# A minibinder against bacterial serine acetyltransferase

The target was bacterial serine acetyltransferase.

Target sequence: MMAWIQGYDHLKYWRRRASVVDRDSAASLLRKLWYLYYIKKVDARHGCSFGTNLNGGASFDSPPLLPHGPAGIFVGHNVKIGRGVTIFQQVTISHGGGI

Starting binder: MDIDANKKKLKDGSTLIAPPGLKYSDLSPELRKVVDRLVEEKGFKVVSYARDLYSGRDYVVLVDKDDNYIEVYDN

This is the structural model for those sequences.
Amino acid sequence: MMAWIQGYDHLKYWRRRASVVDRDSAASLLRKLWYLYYIKKVDARHGCSFGTNLNGGASFDSPPLLPHGPAGIFVGHNVKIGRGVTIFQQVTISHGGGI
Amino acid sequence: MDIDANKKKLKDGSTLIAPPGLKYSDLSPELRKVVDRLVEEKGFKVVSYARDLYSGRDYVVLVDKDDNYIEVYDN
Repeated sequence: MMAWIQGYDHLKYWRRRASVVDRDSAASLLRKLWYLYYIKKVDARHGCSFGTNLNGGASFDSPPLLPHGPAGIFVGHNVKIGRGVTIFQQVTISHGGGI
Repeated sequence: MDIDANKKKLKDGSTLIAPPGLKYSDLSPELRKVVDRLVEEKGFKVVSYARDLYSGRDYVVLVDKDDNYIEVYDN
């Protein structure tokens, strides 16, 4: 709720992120770069990172639930996260296996 | 896997990753009283104490005896 007021749109963020990270998606390179710019802006505003790379990065089987929004969450670029994960603020997940 | 957080498996099979943060002693007396009641009278378990980065409010994440989580906020 408070994150939404400060410009975090959960559905939009995770739809765009899915297009950016998926090397096999139908999105054009220009669209992916525009979405990546959007992701970076949201990340900077909220102090977070979900390991988003163009055609790569952290793997999420589904968008995580973020009850308190994304602030302070940092996910390493080689992390794999499964379905049904709820992540609270200020959580760091780095290196190694999946959850 | 390096996680700076409190990890808990919930009844529905989902995974809760709760924030690191505060200690019981950082809470207001009113919030501590509510937490004590939930733990002692209803069998809840504390997962973490935290401060919301957006609102500045303190809160507690607990799981009930059925491994469902709840949150209790300081007013």

Every structure and binding outcome described here was computed, and none was measured experimentally.

## The binder's loops and the strands facing H68 and F88

The first mutant combined M1R, D52N, L53I and Y69F, and its predicted affinity was far lower than that of the starting design. In the binder, M1 had rested against target I93 and G97 to I99, D52 had hydrogen-bonded to target H68 and Q89, L53 had touched target A71, Q89 and Q90, and Y69 had met target F88. The mutant could not be placed reliably, and no single change could be blamed.

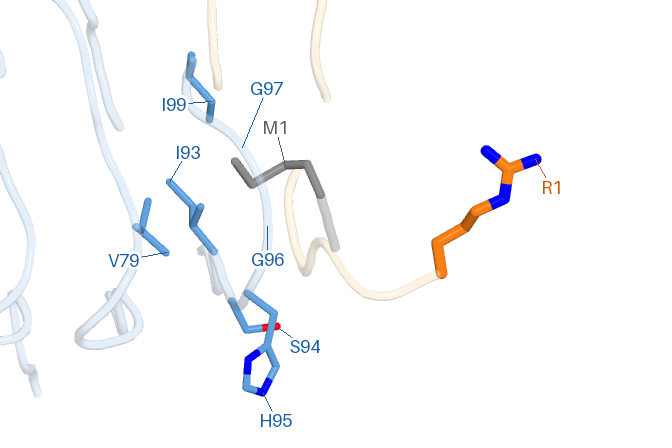
M1R overlaid on the starting pose near target I93, G97 and I99, with the old side chain gray, the new one orange and target residues blue. Only one of the repeated predictions is pictured each time, with dashes for its possible hydrogen bonds; the text counts only contacts that most of the models share.

E71Q, on the binder's fifth strand, also gave a far lower predicted affinity. E71 had hydrogen-bonded to target H68 and lain against both H68 and F88, whereas the mutant had no dependable pose. Glutamine has nearly the shape of glutamate but lacks its charge, which suggested that the histidine favored an acidic partner.

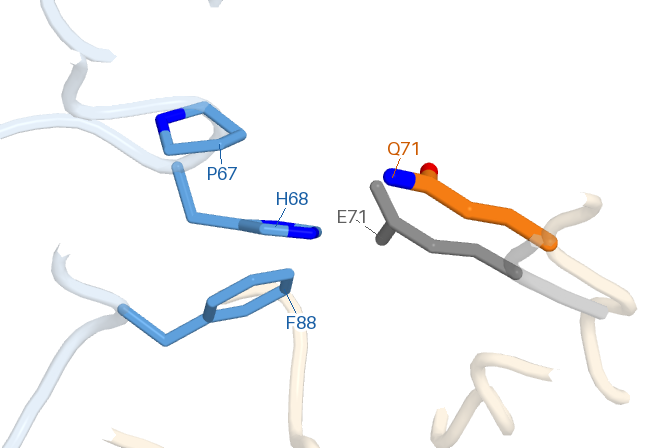
E71Q overlaid on the starting pose beside target P67, H68 and F88.

With D4K, G21S, L53S and Y54K together, predicted affinity was far lower. Binder D4 had paired its backbone with target T92, while G21 had no consistent partner. Binder Y54 had touched target M2, A3, Q6, H46, G69 and A71, hydrogen-bonding to H46 and the A71 backbone. Replacing both it and L53 may have removed too much contact surface, but no trustworthy pose emerged to show this.

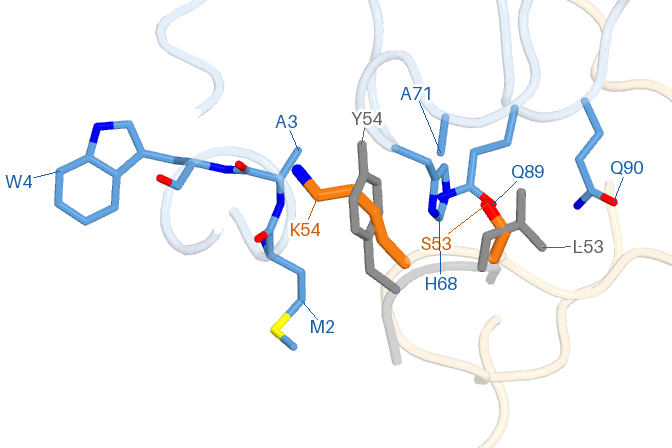
Y54K and L53S overlaid on the starting pose near target A3, H68, A71, Q89 and Q90.

Predicted affinity was far lower for L16Y, on the binder's second strand. L16 had lain against target T86 and F88, between two binder residues that paired with the target backbone. The mutant's placement was uncertain, but a bulkier, more polar tyrosine may have disturbed that pairing.

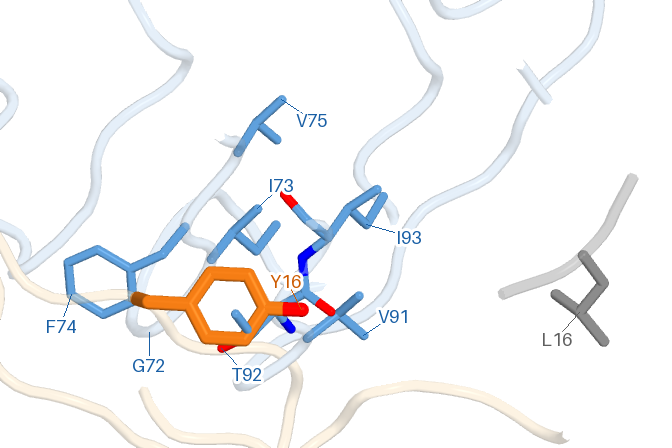
L16Y overlaid on the starting pose, with target I73, F74, V91 and T92.

V61L, on the binder's fourth strand, gave a higher predicted affinity and became the parent sequence, the best design so far and the basis for further changes. Both valine and leucine touched target F88, and the longer leucine plausibly fitted the ring better. The gain came although binder R51 and D52 lost hydrogen bonds to target Q90 and Q89, respectively, and binder Y59 left F88.

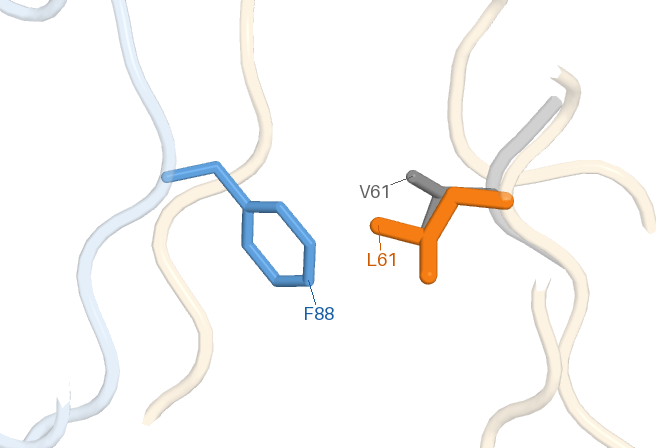
V61L beside target F88.

## The loops around binder positions 20 and 54

A mutant carrying D2Y, T15S, A18K and Y54K had a far lower predicted affinity than the parent sequence. Binder D2 had hydrogen-bonded to target S94, T15 had paired with the backbone of target G84 and T86, and A18 had grazed target F88 and V91. Without a credible pose, these changes could not be separated from the replacement of the tyrosine.

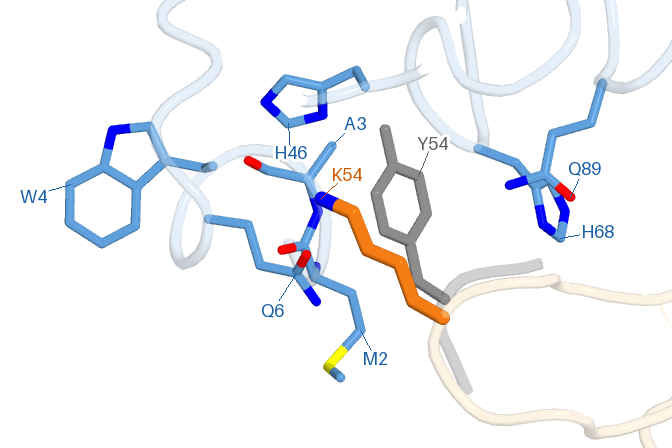
Y54K overlaid on the parent pose near target M2, A3, Q6 and H46.

Y54F removed just the tyrosine hydroxyl, and predicted affinity was lower. The hydrogen bonds to target H46 and the A71 backbone disappeared, and the ring only brushed target H68, A71 and Q89. Binder Y73 also lost its hydrogen bond to H68. Position 54 therefore seemed to need a polar anchor more than an aromatic ring.

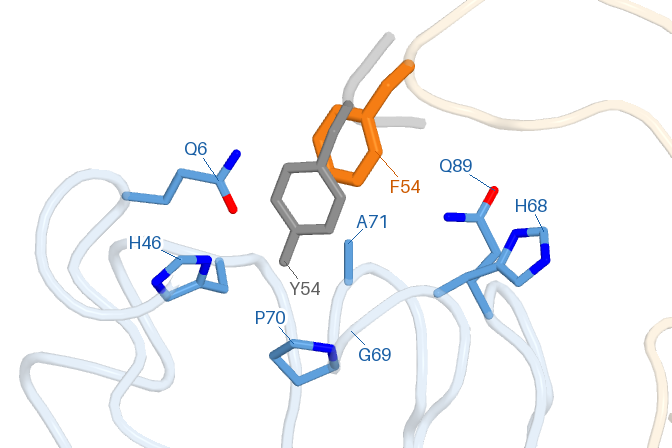
Y54F with target H46, H68, A71 and Q89.

For P20K, predicted affinity was higher, and the change entered the parent sequence. The proline had touched target Q90, but the lysine found no lasting partner. Neighboring binder P19 moved from target F88 to Q90 and V91, and binder L16 also left F88. Removing a rigid proline may have let the loop settle differently, although the contacts did not establish the cause.

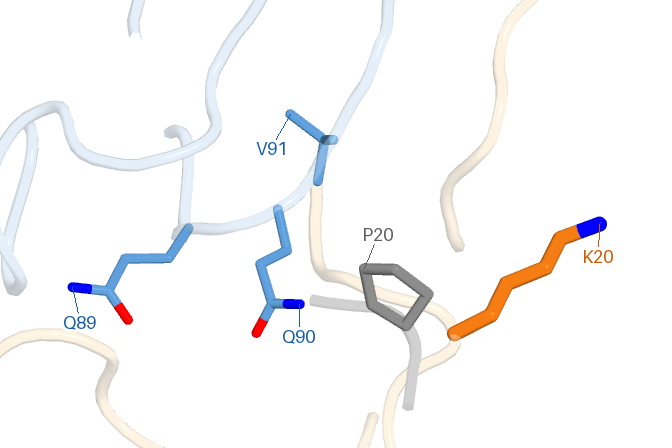
P20K near target Q89, Q90 and V91.

D2E, D4N, Y54N and I70Q together produced a higher predicted affinity, and all four were carried forward. Binder positions 2 and 4 kept their backbone bonds to target S94 and T92, and position 70 stayed out of contact. N54 exchanged the tyrosine's broad footprint for a hydrogen bond to the backbone of target H68, while binder D52 lost its bond to that residue. A small amide is well suited to bonding with an exposed backbone, but the gain could not be assigned to N54 alone.

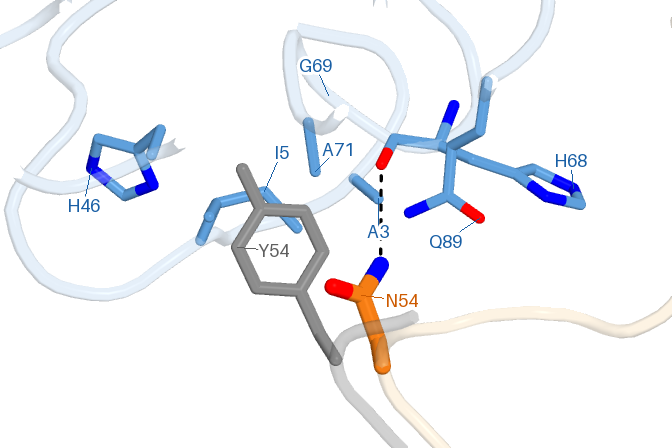
Y54N with target H46, H68, G69 and A71.

## The binder's N-terminus and helix

Predicted affinity was lower when E2L, I3L, A18V and E71D were combined. The binder's N-terminus slipped by one residue, so that M1 and L3 took over the backbone bonds to target S94 and T92, while L2 lay against target I93 and I99. Binder V18 made firmer contact with target F88. The shorter D71 still hydrogen-bonded to target H68 but no longer lay against it, and binder L53 lost its hold on target Q89. Any of these shifts might have contributed.

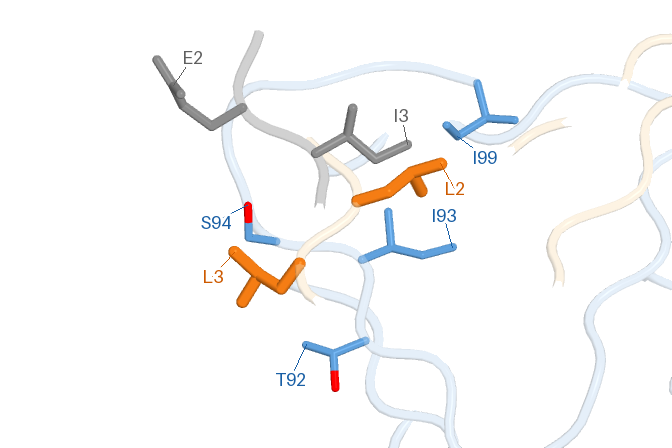
E2L and I3L near target T92, I93, S94 and I99, with the parent binder overlaid on the mutant's pose.

V34K left predicted affinity essentially unchanged and was not retained. Neither residue at this position in the binder's helix made persistent contact with the target, which probably explained why a new charge mattered so little.

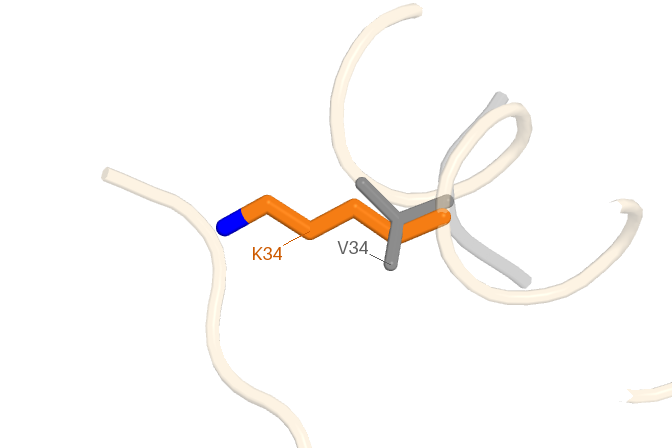
V34K, with no target residue close enough to be drawn.

## The contacts from target H68 to S94

The combination of L16F, I17Q, D52S and Y59M had a far lower predicted affinity. Binder L16 had touched target T86, Y59 had touched target H68, and D52 had been only marginally involved. Binder I17 had nestled among target V85, I87, V91 and I93 while pairing with the backbone of T86 and F88. A polar glutamine in that hydrophobic patch was a plausible culprit, but no pose was reliable and the other changes could not be excluded.

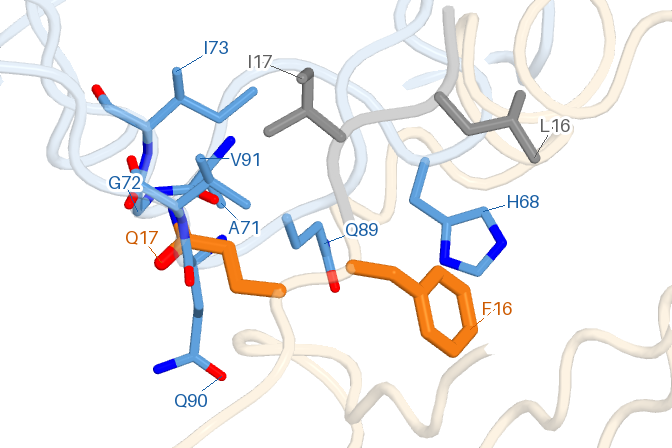
I17Q and L16F overlaid on the parent pose near target I73, Q89, Q90 and V91.

Predicted affinity was lower with Y59F, on the binder's fourth strand. The tyrosine had rested against target H68, whereas phenylalanine merely skimmed target Q89. The hydroxyl may have helped orient the ring in these polar surroundings, although it had shown no hydrogen bond to the target.

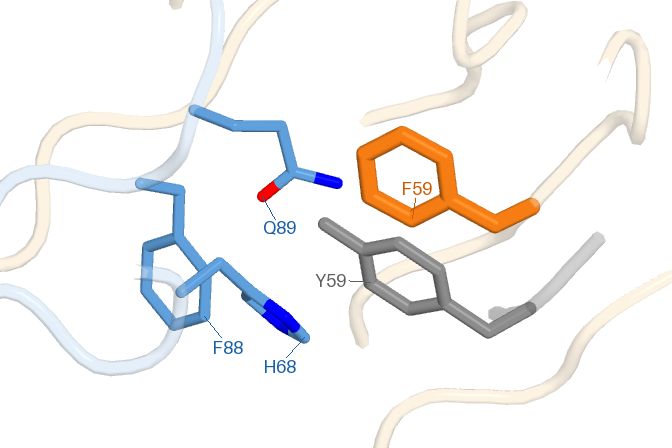
Y59F with target H68, F88 and Q89.

L53S on its own gave a far lower predicted affinity. The leucine had lain across target Q89 and Q90 and bonded to Q89 through its backbone, but serine made only a hydrogen bond to Q90. Binder N54, Y59 and Y73 also lost interactions with target H68. The leucine's bulk thus appeared to hold the loop and nearby strands in position.

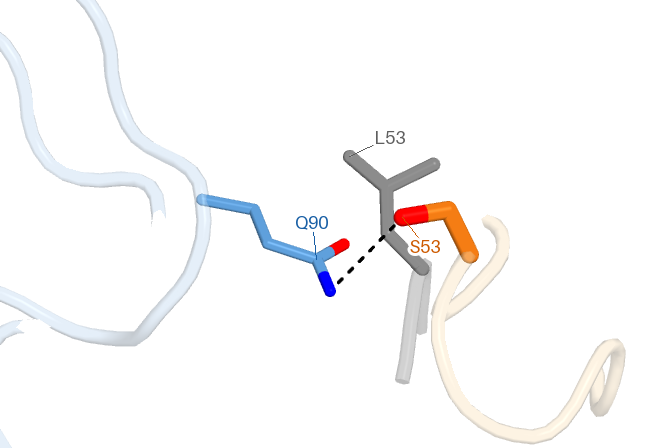
L53S beside target Q90, with the parent binder overlaid on the mutant's pose.

After E2K, predicted affinity was about the same, and the parent sequence kept its glutamate. Both residues paired with target S94 through the backbone, an interaction that evidently tolerated a reversal of side-chain charge.

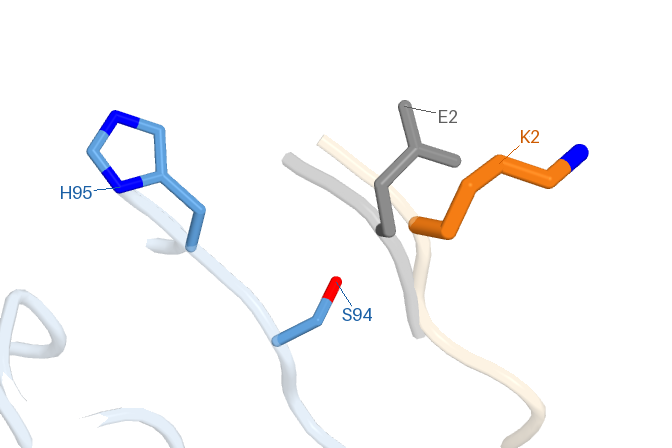
E2K near target S94 and H95.

For I17T, predicted affinity was far lower, and the binder could not be positioned with confidence. Threonine keeps the branching that suits a strand but is smaller and more polar than isoleucine. The result suggested that the patch formed by target V85, I87, V91 and I93 needed a substantial hydrophobic side chain.

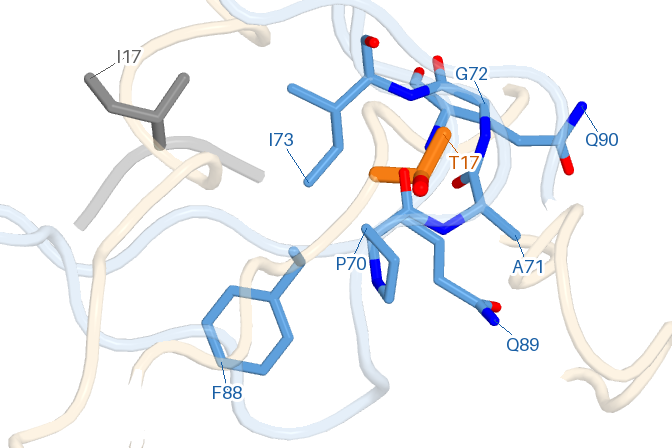
I17T overlaid on the parent pose, with target I73, F88, Q89 and Q90.

N54T resulted in a lower predicted affinity. The threonine hydrogen-bonded to target Q90 in place of the H68 backbone. Polarity alone therefore seemed insufficient at this binder position: both tyrosine and asparagine had reached the backbone of the target's H68 to A71 segment, and threonine did not.

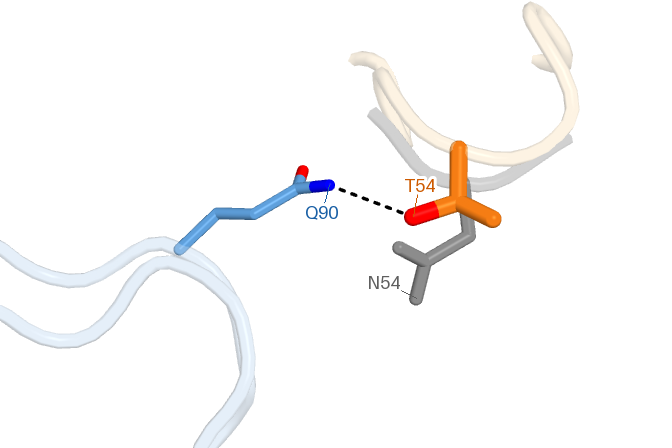
N54T beside target Q90, with the parent binder overlaid on the mutant's pose.

Together, E2K, I3K, A5K and R51V yielded a far lower predicted affinity and no dependable pose. Binder I3 and A5 had touched target I93 and V91, respectively, while R51 had only grazed target Q89 and Q90. Since E2K alone had been neutral, suspicion fell on the lysines replacing hydrophobic contacts, although R51V could also have contributed.

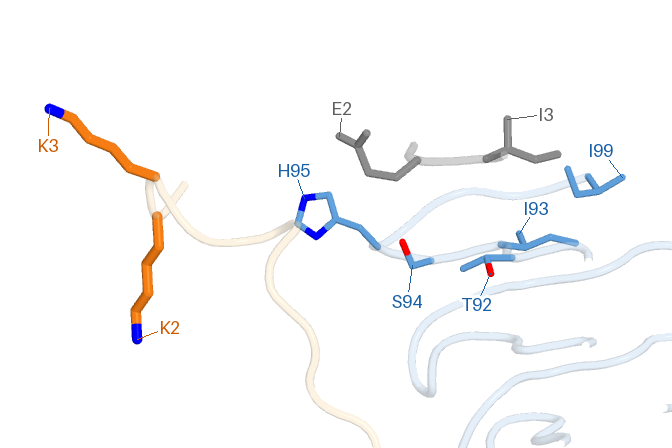
E2K and I3K overlaid on the parent pose near target T92, I93, S94 and I99.

E71Q, this time in the updated parent sequence, again had a far lower predicted affinity. Binder Q71 still hydrogen-bonded to and lay against target H68, and it also touched F88. Elsewhere, binder I17 lost target V91, and the L53 backbone bond moved from target Q89 to Q90. The local contacts did not explain so large a loss, which pointed once more to the missing charge.

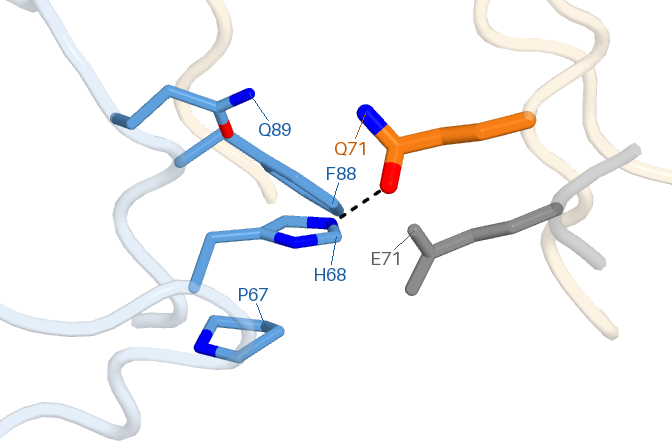
E71Q with target P67, H68, F88 and Q89.

## The complex as a whole

The best design carried D2E, D4N, P20K, Y54N, V61L and I70Q. Its predicted affinity was far higher than that of the starting design, and its interface was modelled with confidence.

Final binder: MEINANKKKLKDGSTLIAPKGLKYSDLSPELRKVVDRLVEEKGFKVVSYARDLNSGRDYVLLVDKDDNYQEVYDN

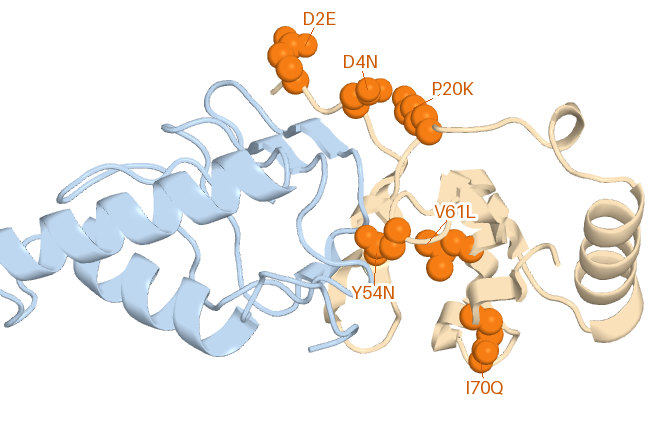
The whole final complex, with the target pale blue, the binder pale orange and the side chains that differ from the start shown as orange spheres.

## What the target asks of a binder

The predictions favored a binder that paired its backbone with two stretches of the target: positions 15 and 17 with target G84, T86 and F88, and positions 2 and 4 with target S94 and T92. Hydrophobic side chains accompanied this pairing, notably binder I17 among target V85, I87, V91 and I93. Leucine was preferred to tyrosine at binder position 16, and to valine at position 61 against target F88. Binder I3 and A5 covered target I93 and V91, although neither was tested alone.

Around target H68, the predictions favored glutamate at binder position 71, tyrosine at 59, and a side chain at 54 able to hydrogen-bond to the target backbone, as asparagine did. Binder Y73 added a hydrogen bond to H68, and L53 supplied bulk against target Q89 and Q90. Lysine was preferred to proline at binder position 20 and was tolerated at 2 and 34.

The changes most clearly disfavored by the predictions were neutralizing binder E71, placing small polar residues at 17 or 53, and introducing tyrosine at 16. Phenylalanine at 54 or 59 and threonine at 54 carried smaller predicted penalties.